The site on ATG10, a ubiquitin-like-conjugating enzyme, poses a mixed chemical problem. Its helices present leucine, alanine and valine side chains among serines and glutamines, so a binder has to cover nonpolar surface while accommodating polar groups that would otherwise bond with water. All structures and binding effects described here are computed predictions, and none is an experimental measurement.

Target sequence: MNNGRLPQSDFLKAIKAVFSHLQQRSDVYSQWSIEELANPVSVELVCRQYIPATECLSAEGNVVVEYRILYSDAYEVPLLLFRYQNADGYPLSSYPIPQLGGGDNFAITNLLAGISQIEHAHFGIPYFQFHPCKTAEMMQQAVGQMHSNSVEYAVQYFLAWLSSIGSPLGLLLPQDLATIVCVASVDAV

Starting minibinder, 66 residues: SDGKVRIFYIFFMNNNPEAKREFKERYGVSSSDLDLNDEDDLQFVKDTMKEFAGEYHEEYIEVFSD

Backbone model:
């Protein structure tokens, strides 16, 4: 039983498998990439989302949201970092997260209680994070009875995590991403 | 398989907030109240999701064909 944790090797398999589908869905408003950083080694799945001023509740005009998905060695779960900047590249100190996620008030309130700030290890730049201390408990409830030793499990874990944490924080996911579970099984993953 | 259904349900409901409201209106059960580790709740999801998710996107019908 994994107790809601995901080994780093399984995380790496999952983001690489999922990235091939996300890359095909990149467009002007949502661009996906994988970044491989050194010293220390970190493989990070990155999405940059453009929110035009006409859809933005911020008075600062167009907004760029950078979502960065990496691995937390300390908690043994995936970690979501995010930051906001305006079209001129200047960082925004805050942005009304409920306007990004669209969930009900109660779920959003609980999610916001878990937001904190950290400094990215390679860039030295502050990011918001969803703090990972409760992630294993949440994931145990979602996927705790699934087999833990397959690529299929790693992808299933990651999709459940990504939609549970990312989507309420405004991360836009292609609707057909859920079909990867079926396609991966057909491709003899 | 049960894993495929479980993950599709989680993803679909998290990624489609309007669907959560409509699911509750149609079936009288909040999606957040279902425990997918409970055999009866998982079977309920299997029985409802092909039609419900298919109304959002026809390609989702194929998820439940096997």

The starting design is the first baseline. Its helix 1 supplies most of the interface, with further contacts from helix 4 and the loops. Every change is made in the binder.

The first mutant combines p.Gly3Ala and p.Lys4Glu in helix 1, where Gly3 grazes target Gln156 and Lys4 rests against target Val181 and Cys182. Predicted affinity is essentially unchanged, and the baseline stays. Both new residues keep the old contacts, which suggests that position 4 packs through its carbon chain, whichever charge it carries.

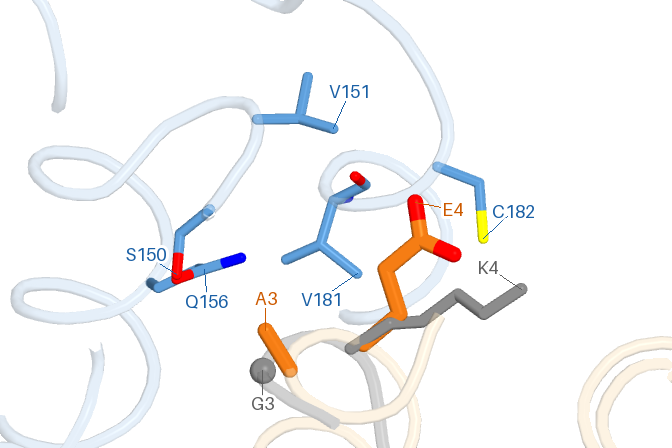
The p.Lys4Glu and p.Gly3Ala changes near target Gln156, Val181 and Cys182, with old side chains in gray, new ones in orange and target residues in blue. Each close-up shows one of several predicted models, with close polar atoms joined by dashes; only those that persist from model to model count as bonds in the text.

Further along helix 1, p.Asn14Trp and p.Asn15His replace hydrogen-bonding residues: Asn14 bonds to target Ser163 and Ser164, and Asn15 to target Ser167 and the backbone of Leu173. The mutant comes out far behind in the prediction and is dropped. It has no reliable modelled placement, so its contacts are unknown. Bulky rings may not fit where small amides meet the target's serines.

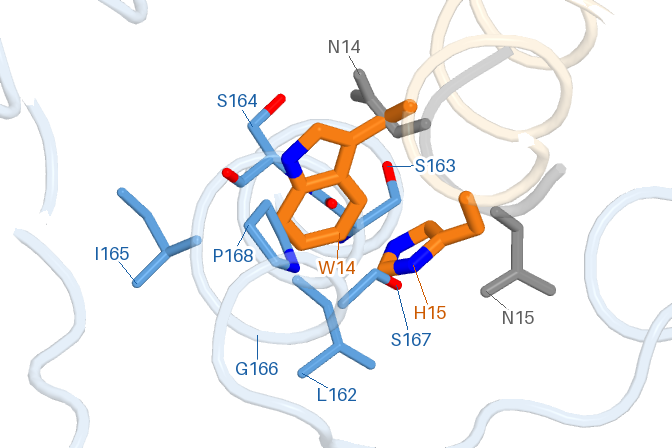
The p.Asn14Trp and p.Asn15His mutant laid onto the baseline pose, beside target Ser163, Ser164 and Ser167.

The next mutant pairs p.Phe8Val in helix 1 with p.His57Asn in a loop. Phe8 lies against target Ala178, and His57 against target Gln175. The pair is expected to enhance affinity, and both changes enter the baseline. Val8 still meets Ala178, while Asn57 only brushes target Asp176. A smaller side chain apparently suffices at position 8, but the contacts do not explain the gain or assign it to either change.

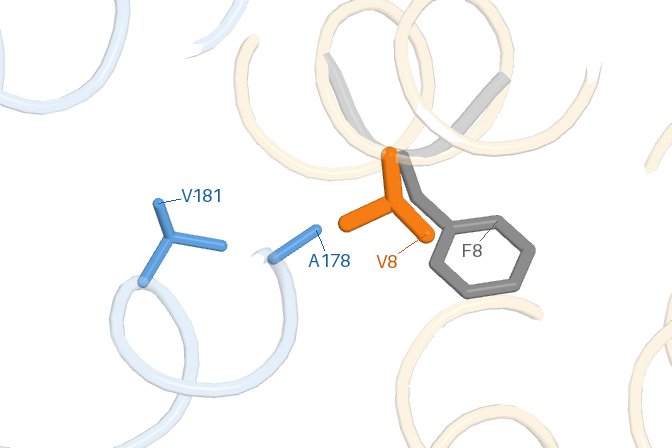
The p.Phe8Val change with target Ala178 and Val181.

In helix 1, p.Gly3Ala now accompanies p.Ile7Val. Gly3 skims target Met146 and Gln156, while Ile7 packs against both and against Leu159. The prediction is about level, so neither change is kept. Val7 retains Gln156 and Leu159 but loses Met146, suggesting that this contact contributes little.

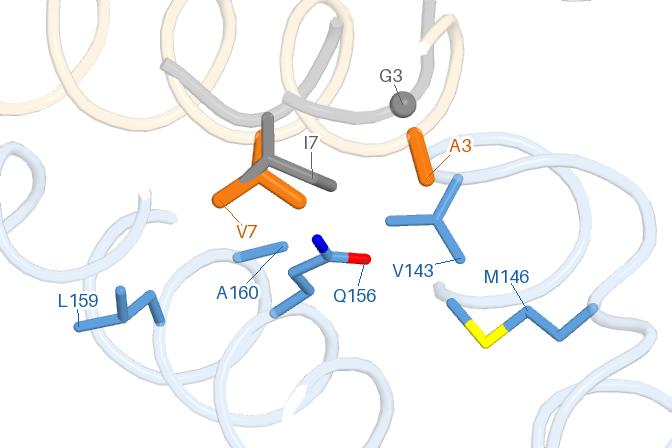
The p.Ile7Val and p.Gly3Ala changes facing target Met146, Gln156 and Leu159.

In helix 4, p.Val63Met replaces a valine that scarcely reaches target Cys182. Predicted affinity rises sharply, and this mutant becomes the baseline. Met63 packs against target Ala178, Thr179 and Cys182, and binder Asn57 and Tyr60 gain packing against target Gln175. The long, flexible methionine probably spans a gap that valine leaves open, covering a patch of small side chains on the target helix.

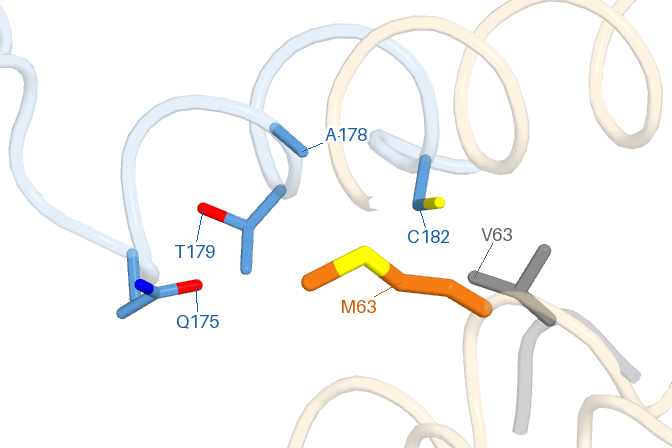
The p.Val63Met change beside target Gln175, Ala178, Thr179 and Cys182.

The changes p.Phe11Ile and p.Met63Phe come together. Phe11, in helix 1, sits among target Ser163, Leu173, Gln175, Leu177 and Ala178, while Met63 covers Ala178, Thr179 and Cys182. This mutant is predicted to bind more weakly and is set aside. Ile11 touches target Leu159, Ala160, Leu177 and Ala178, and Phe63 keeps only Cys182. Binder Asn15 and Asn16 also lose their hydrogen bonds to target Leu173 and Gln175. Both replacements are hydrophobic, so shape is the likely problem at one or both positions.

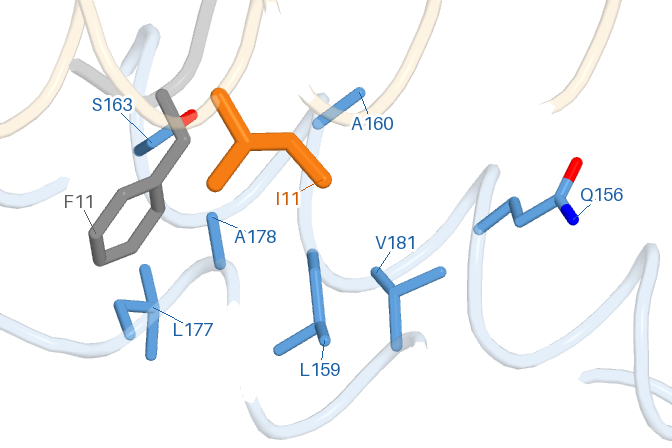
The p.Phe11Ile change among target Leu159, Ala160, Ser163, Leu177 and Ala178.

Another mutant joins p.Gly3Ser, at a glycine in faint contact with target Met146 and Gln156, to p.Met63Val, at the methionine spanning target Ala178, Thr179 and Cys182. Predicted affinity falls, and the baseline holds. Ser3 hydrogen-bonds to Gln156, but Val63 retains only Cys182, and binder Asn57 and Tyr60 lose contacts with target Gln175. The new bond seems not to offset the lost packing.

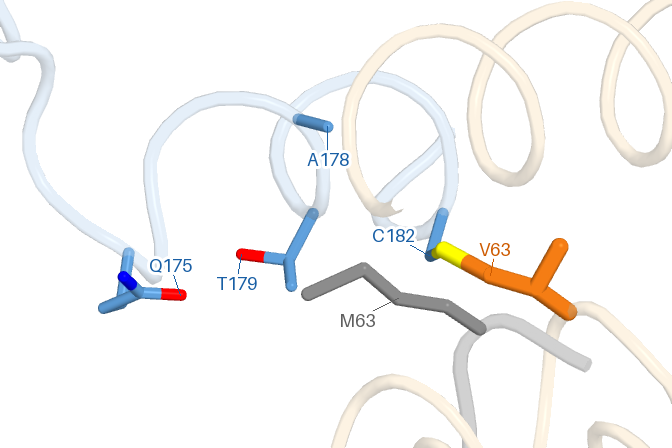
The p.Met63Val change with target Gln175, Ala178, Thr179 and Cys182.

Next come p.Val8Ile and p.Asn16Glu. Val8 lightly touches target Val181 in this baseline, and Asn16, in the loop after helix 1, hydrogen-bonds to target Gln175. The combination is expected to hurt binding badly and is discarded. Ile8 packs against Val181, and Glu16 still bonds to Gln175, as binder Asn57 now does, but binder Tyr60 loses its hydrogen bonds to that residue. The added charge may disturb this polar network, although the contacts hardly account for so large a loss and Ile8 could contribute.

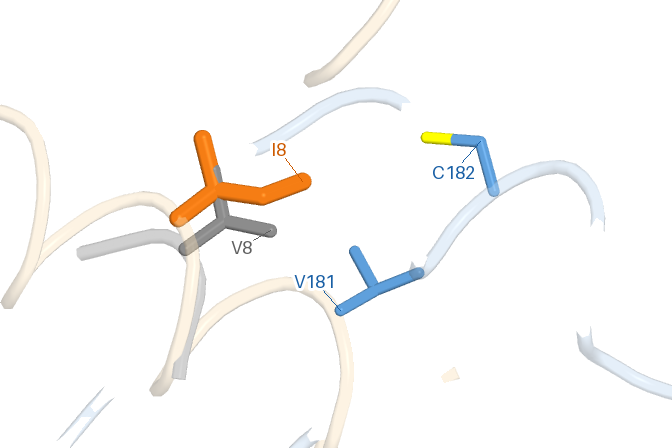
The p.Val8Ile change next to target Val181 and Cys182.

The p.Ile7Val change returns with p.Asn37Gln. Ile7 lies against target Met146 and Gln156, and the loop residue Asn37 just reaches target Gln141 and Gln145. The mutant comes out ahead in the prediction, and both changes are carried forward. Val7 keeps Gln156, and Gln37 hydrogen-bonds to the backbone of Gln141. Binder Glu59 gains contact with target Asp176, while binder Tyr60 loses its bond to the backbone of target Gln175. Since Val7 made little difference earlier, glutamine's longer reach is a plausible cause, though it is not tested alone.

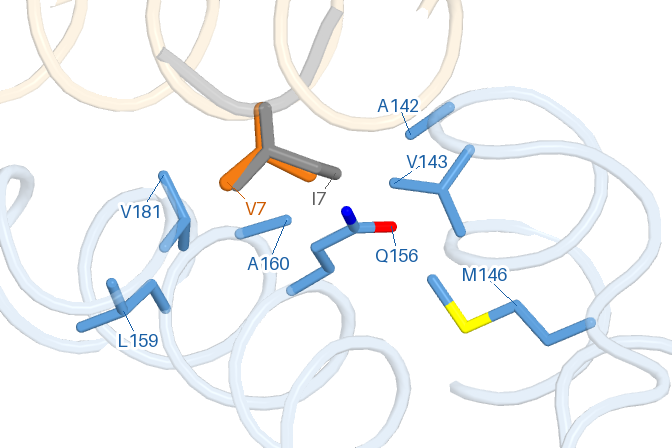
The p.Ile7Val change near target Met146, Gln156, Leu159 and Ala160.

On its own, p.Met63Val shortens the side chain lying across target Ala178, Thr179 and Cys182. It is expected to reduce affinity, so Met63 stays. Val63 only grazes Cys182, and binder Phe11 and Asn57 no longer pack against target Gln175, although some hydrogen bonds return elsewhere. This isolates the cost to position 63 and supports the idea that reach matters there.

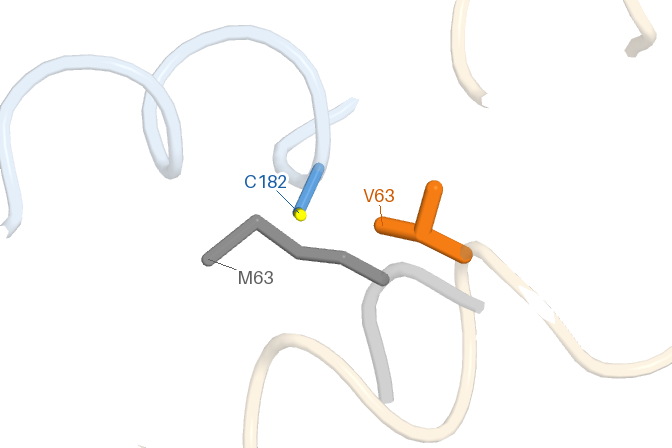
The p.Met63Val change by target Cys182, with the old binder laid onto the new pose.

The following mutant carries p.Gly3Ser and, in helix 2, p.Lys20Arg. Gly3 and Lys20 make marginal contact with target Gln156 and Gly102, respectively. Predicted binding stays about the same, and the baseline is retained. Ser3 bonds to Gln156, and Arg20 to target Asn105 and the backbone of Asp104. These peripheral hydrogen bonds may do little more than replace bonds to water.

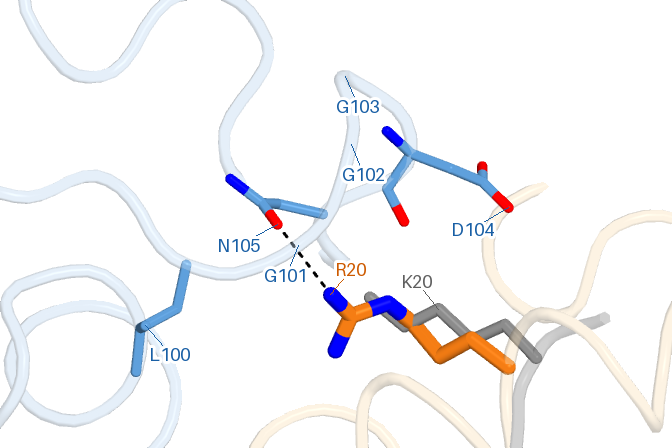
The p.Lys20Arg change along target residues Leu100 to Asn105.

Back in helix 1, p.Phe11Trp is paired with p.Asn14Gly. Phe11 contacts target Ser163, Leu173, Gln175, Leu177 and Ala178, while Asn14 rests on Ser163 and bonds to Ser164. Predicted affinity falls steeply, and neither change is adopted. Trp11 adds target Leu159 and Leu162 and bonds to the Gln175 backbone, but Gly14 makes only glancing contact, and binder Asn15 loses its bond to Leu173. Glycine removes the amide and may destabilize the helix, while the larger ring may displace its neighbors. The two effects cannot be separated here.

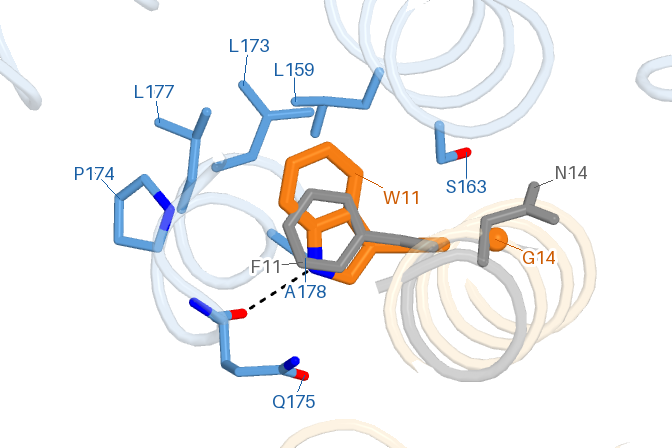
The p.Phe11Trp and p.Asn14Gly changes among target Leu159, Ser163, Leu173, Gln175 and Leu177.

In helix 2, p.Glu22Leu replaces a glutamate with no persistent target contact. The prediction hardly moves, and Glu22 is kept. Leu22 finds no steady partner either, so its hydrophobic surface presumably has nothing on the target to cover.

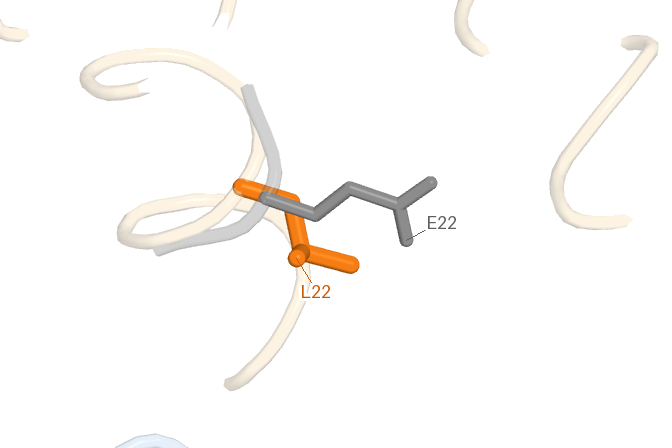
The p.Glu22Leu change, with no target residue near enough to draw.

The pairing of p.Gly3Ser and p.Met63Val recurs on the current baseline, where Gly3 brushes target Gln156 and Met63 covers target Ala178, Thr179 and Cys182. The mutant is predicted to bind more weakly and is not kept. Ser3 bonds to Gln156 and binder Lys4 gains a salt bridge with target Glu152, but Val63 hardly reaches Cys182. Again, polar gains at the edge appear unable to replace methionine's packing.

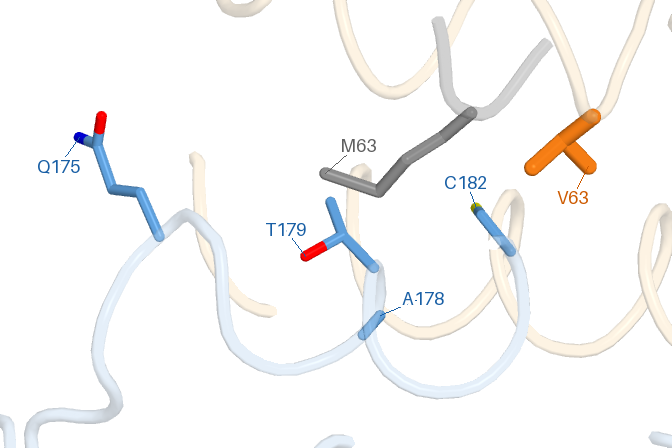
The p.Met63Val change opposite target Ala178, Thr179 and Cys182.

The loop change p.Asp35Asn alters a residue that has no stable contact with the target. Predicted affinity is much the same, leaving the baseline in place. Asn35 is equally unengaged, so the charge here probably matters little.

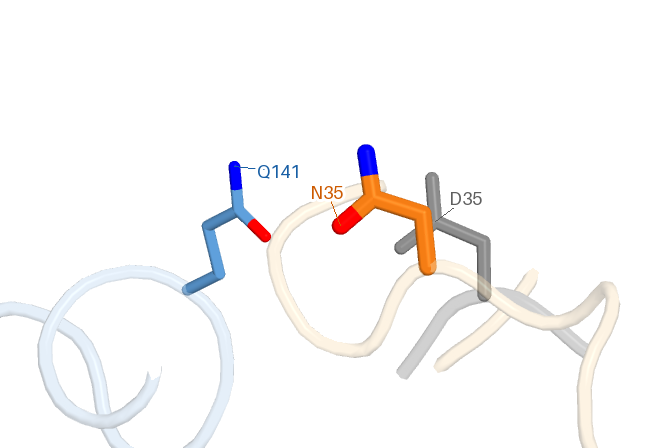
The p.Asp35Asn change with target Gln141.

At the binder's C-terminus, p.Asp66Gln replaces an aspartate that also lacks a lasting target contact. The mutant comes out about even in the prediction and is not carried forward. Gln66 skims target Cys182, probably too lightly to count.

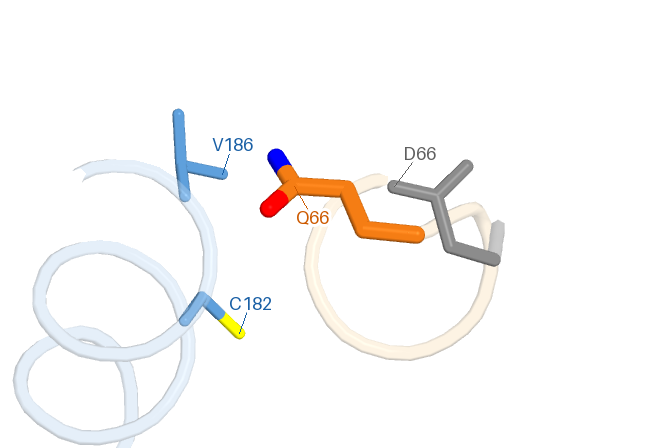
The p.Asp66Gln change near target Cys182 and Val186.

The best design overall carries p.Ile7Val, p.Phe8Val, p.Asn37Gln, p.His57Asn and p.Val63Met. It is predicted to bind far more tightly than the start, and its interface is modelled with confidence.

Final sequence: SDGKVRVVYIFFMNNNPEAKREFKERYGVSSSDLDLQDEDDLQFVKDTMKEFAGEYNEEYIEMFSD

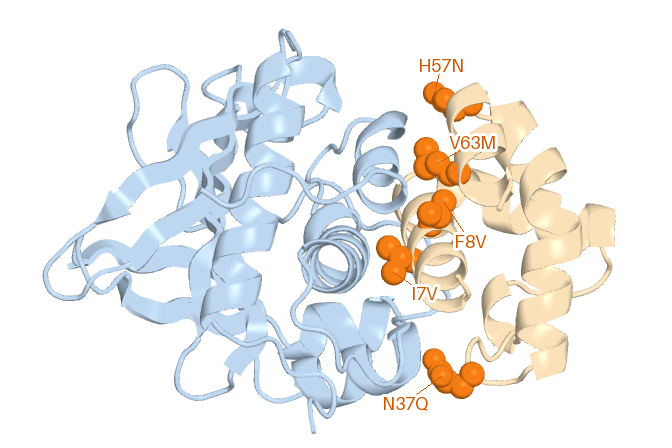
The whole final complex, with the target in pale blue, the binder in pale orange and side chains that differ from the start as orange spheres.

The predictions most clearly favor a long, flexible, nonpolar side chain at binder position 63, covering target Ala178, Thr179 and Cys182. Methionine suits it, valine repeatedly falls behind, and phenylalanine covers less in the one pairing tried. They also favor keeping binder Phe11 against target Leu173, Leu177 and Ala178, and small neutral amides at binder positions 14, 15 and 16, bonding to target Ser164, the Leu173 backbone and Gln175. The evidence for these four positions comes only from paired changes.

Around this core, the favored binder has valines at 7 and 8, Gln37 reaching the backbone of target Gln141, and Asn57 and Tyr60 against target Gln175. The predictions argue against bulky rings at 14 and 15, tryptophan at 11 with glycine at 14, and isoleucine at 8 with glutamate at 16. Extra hydrogen bonds from positions 3 and 20, or removal of charge at 22, 35 and 66, are expected to offer little.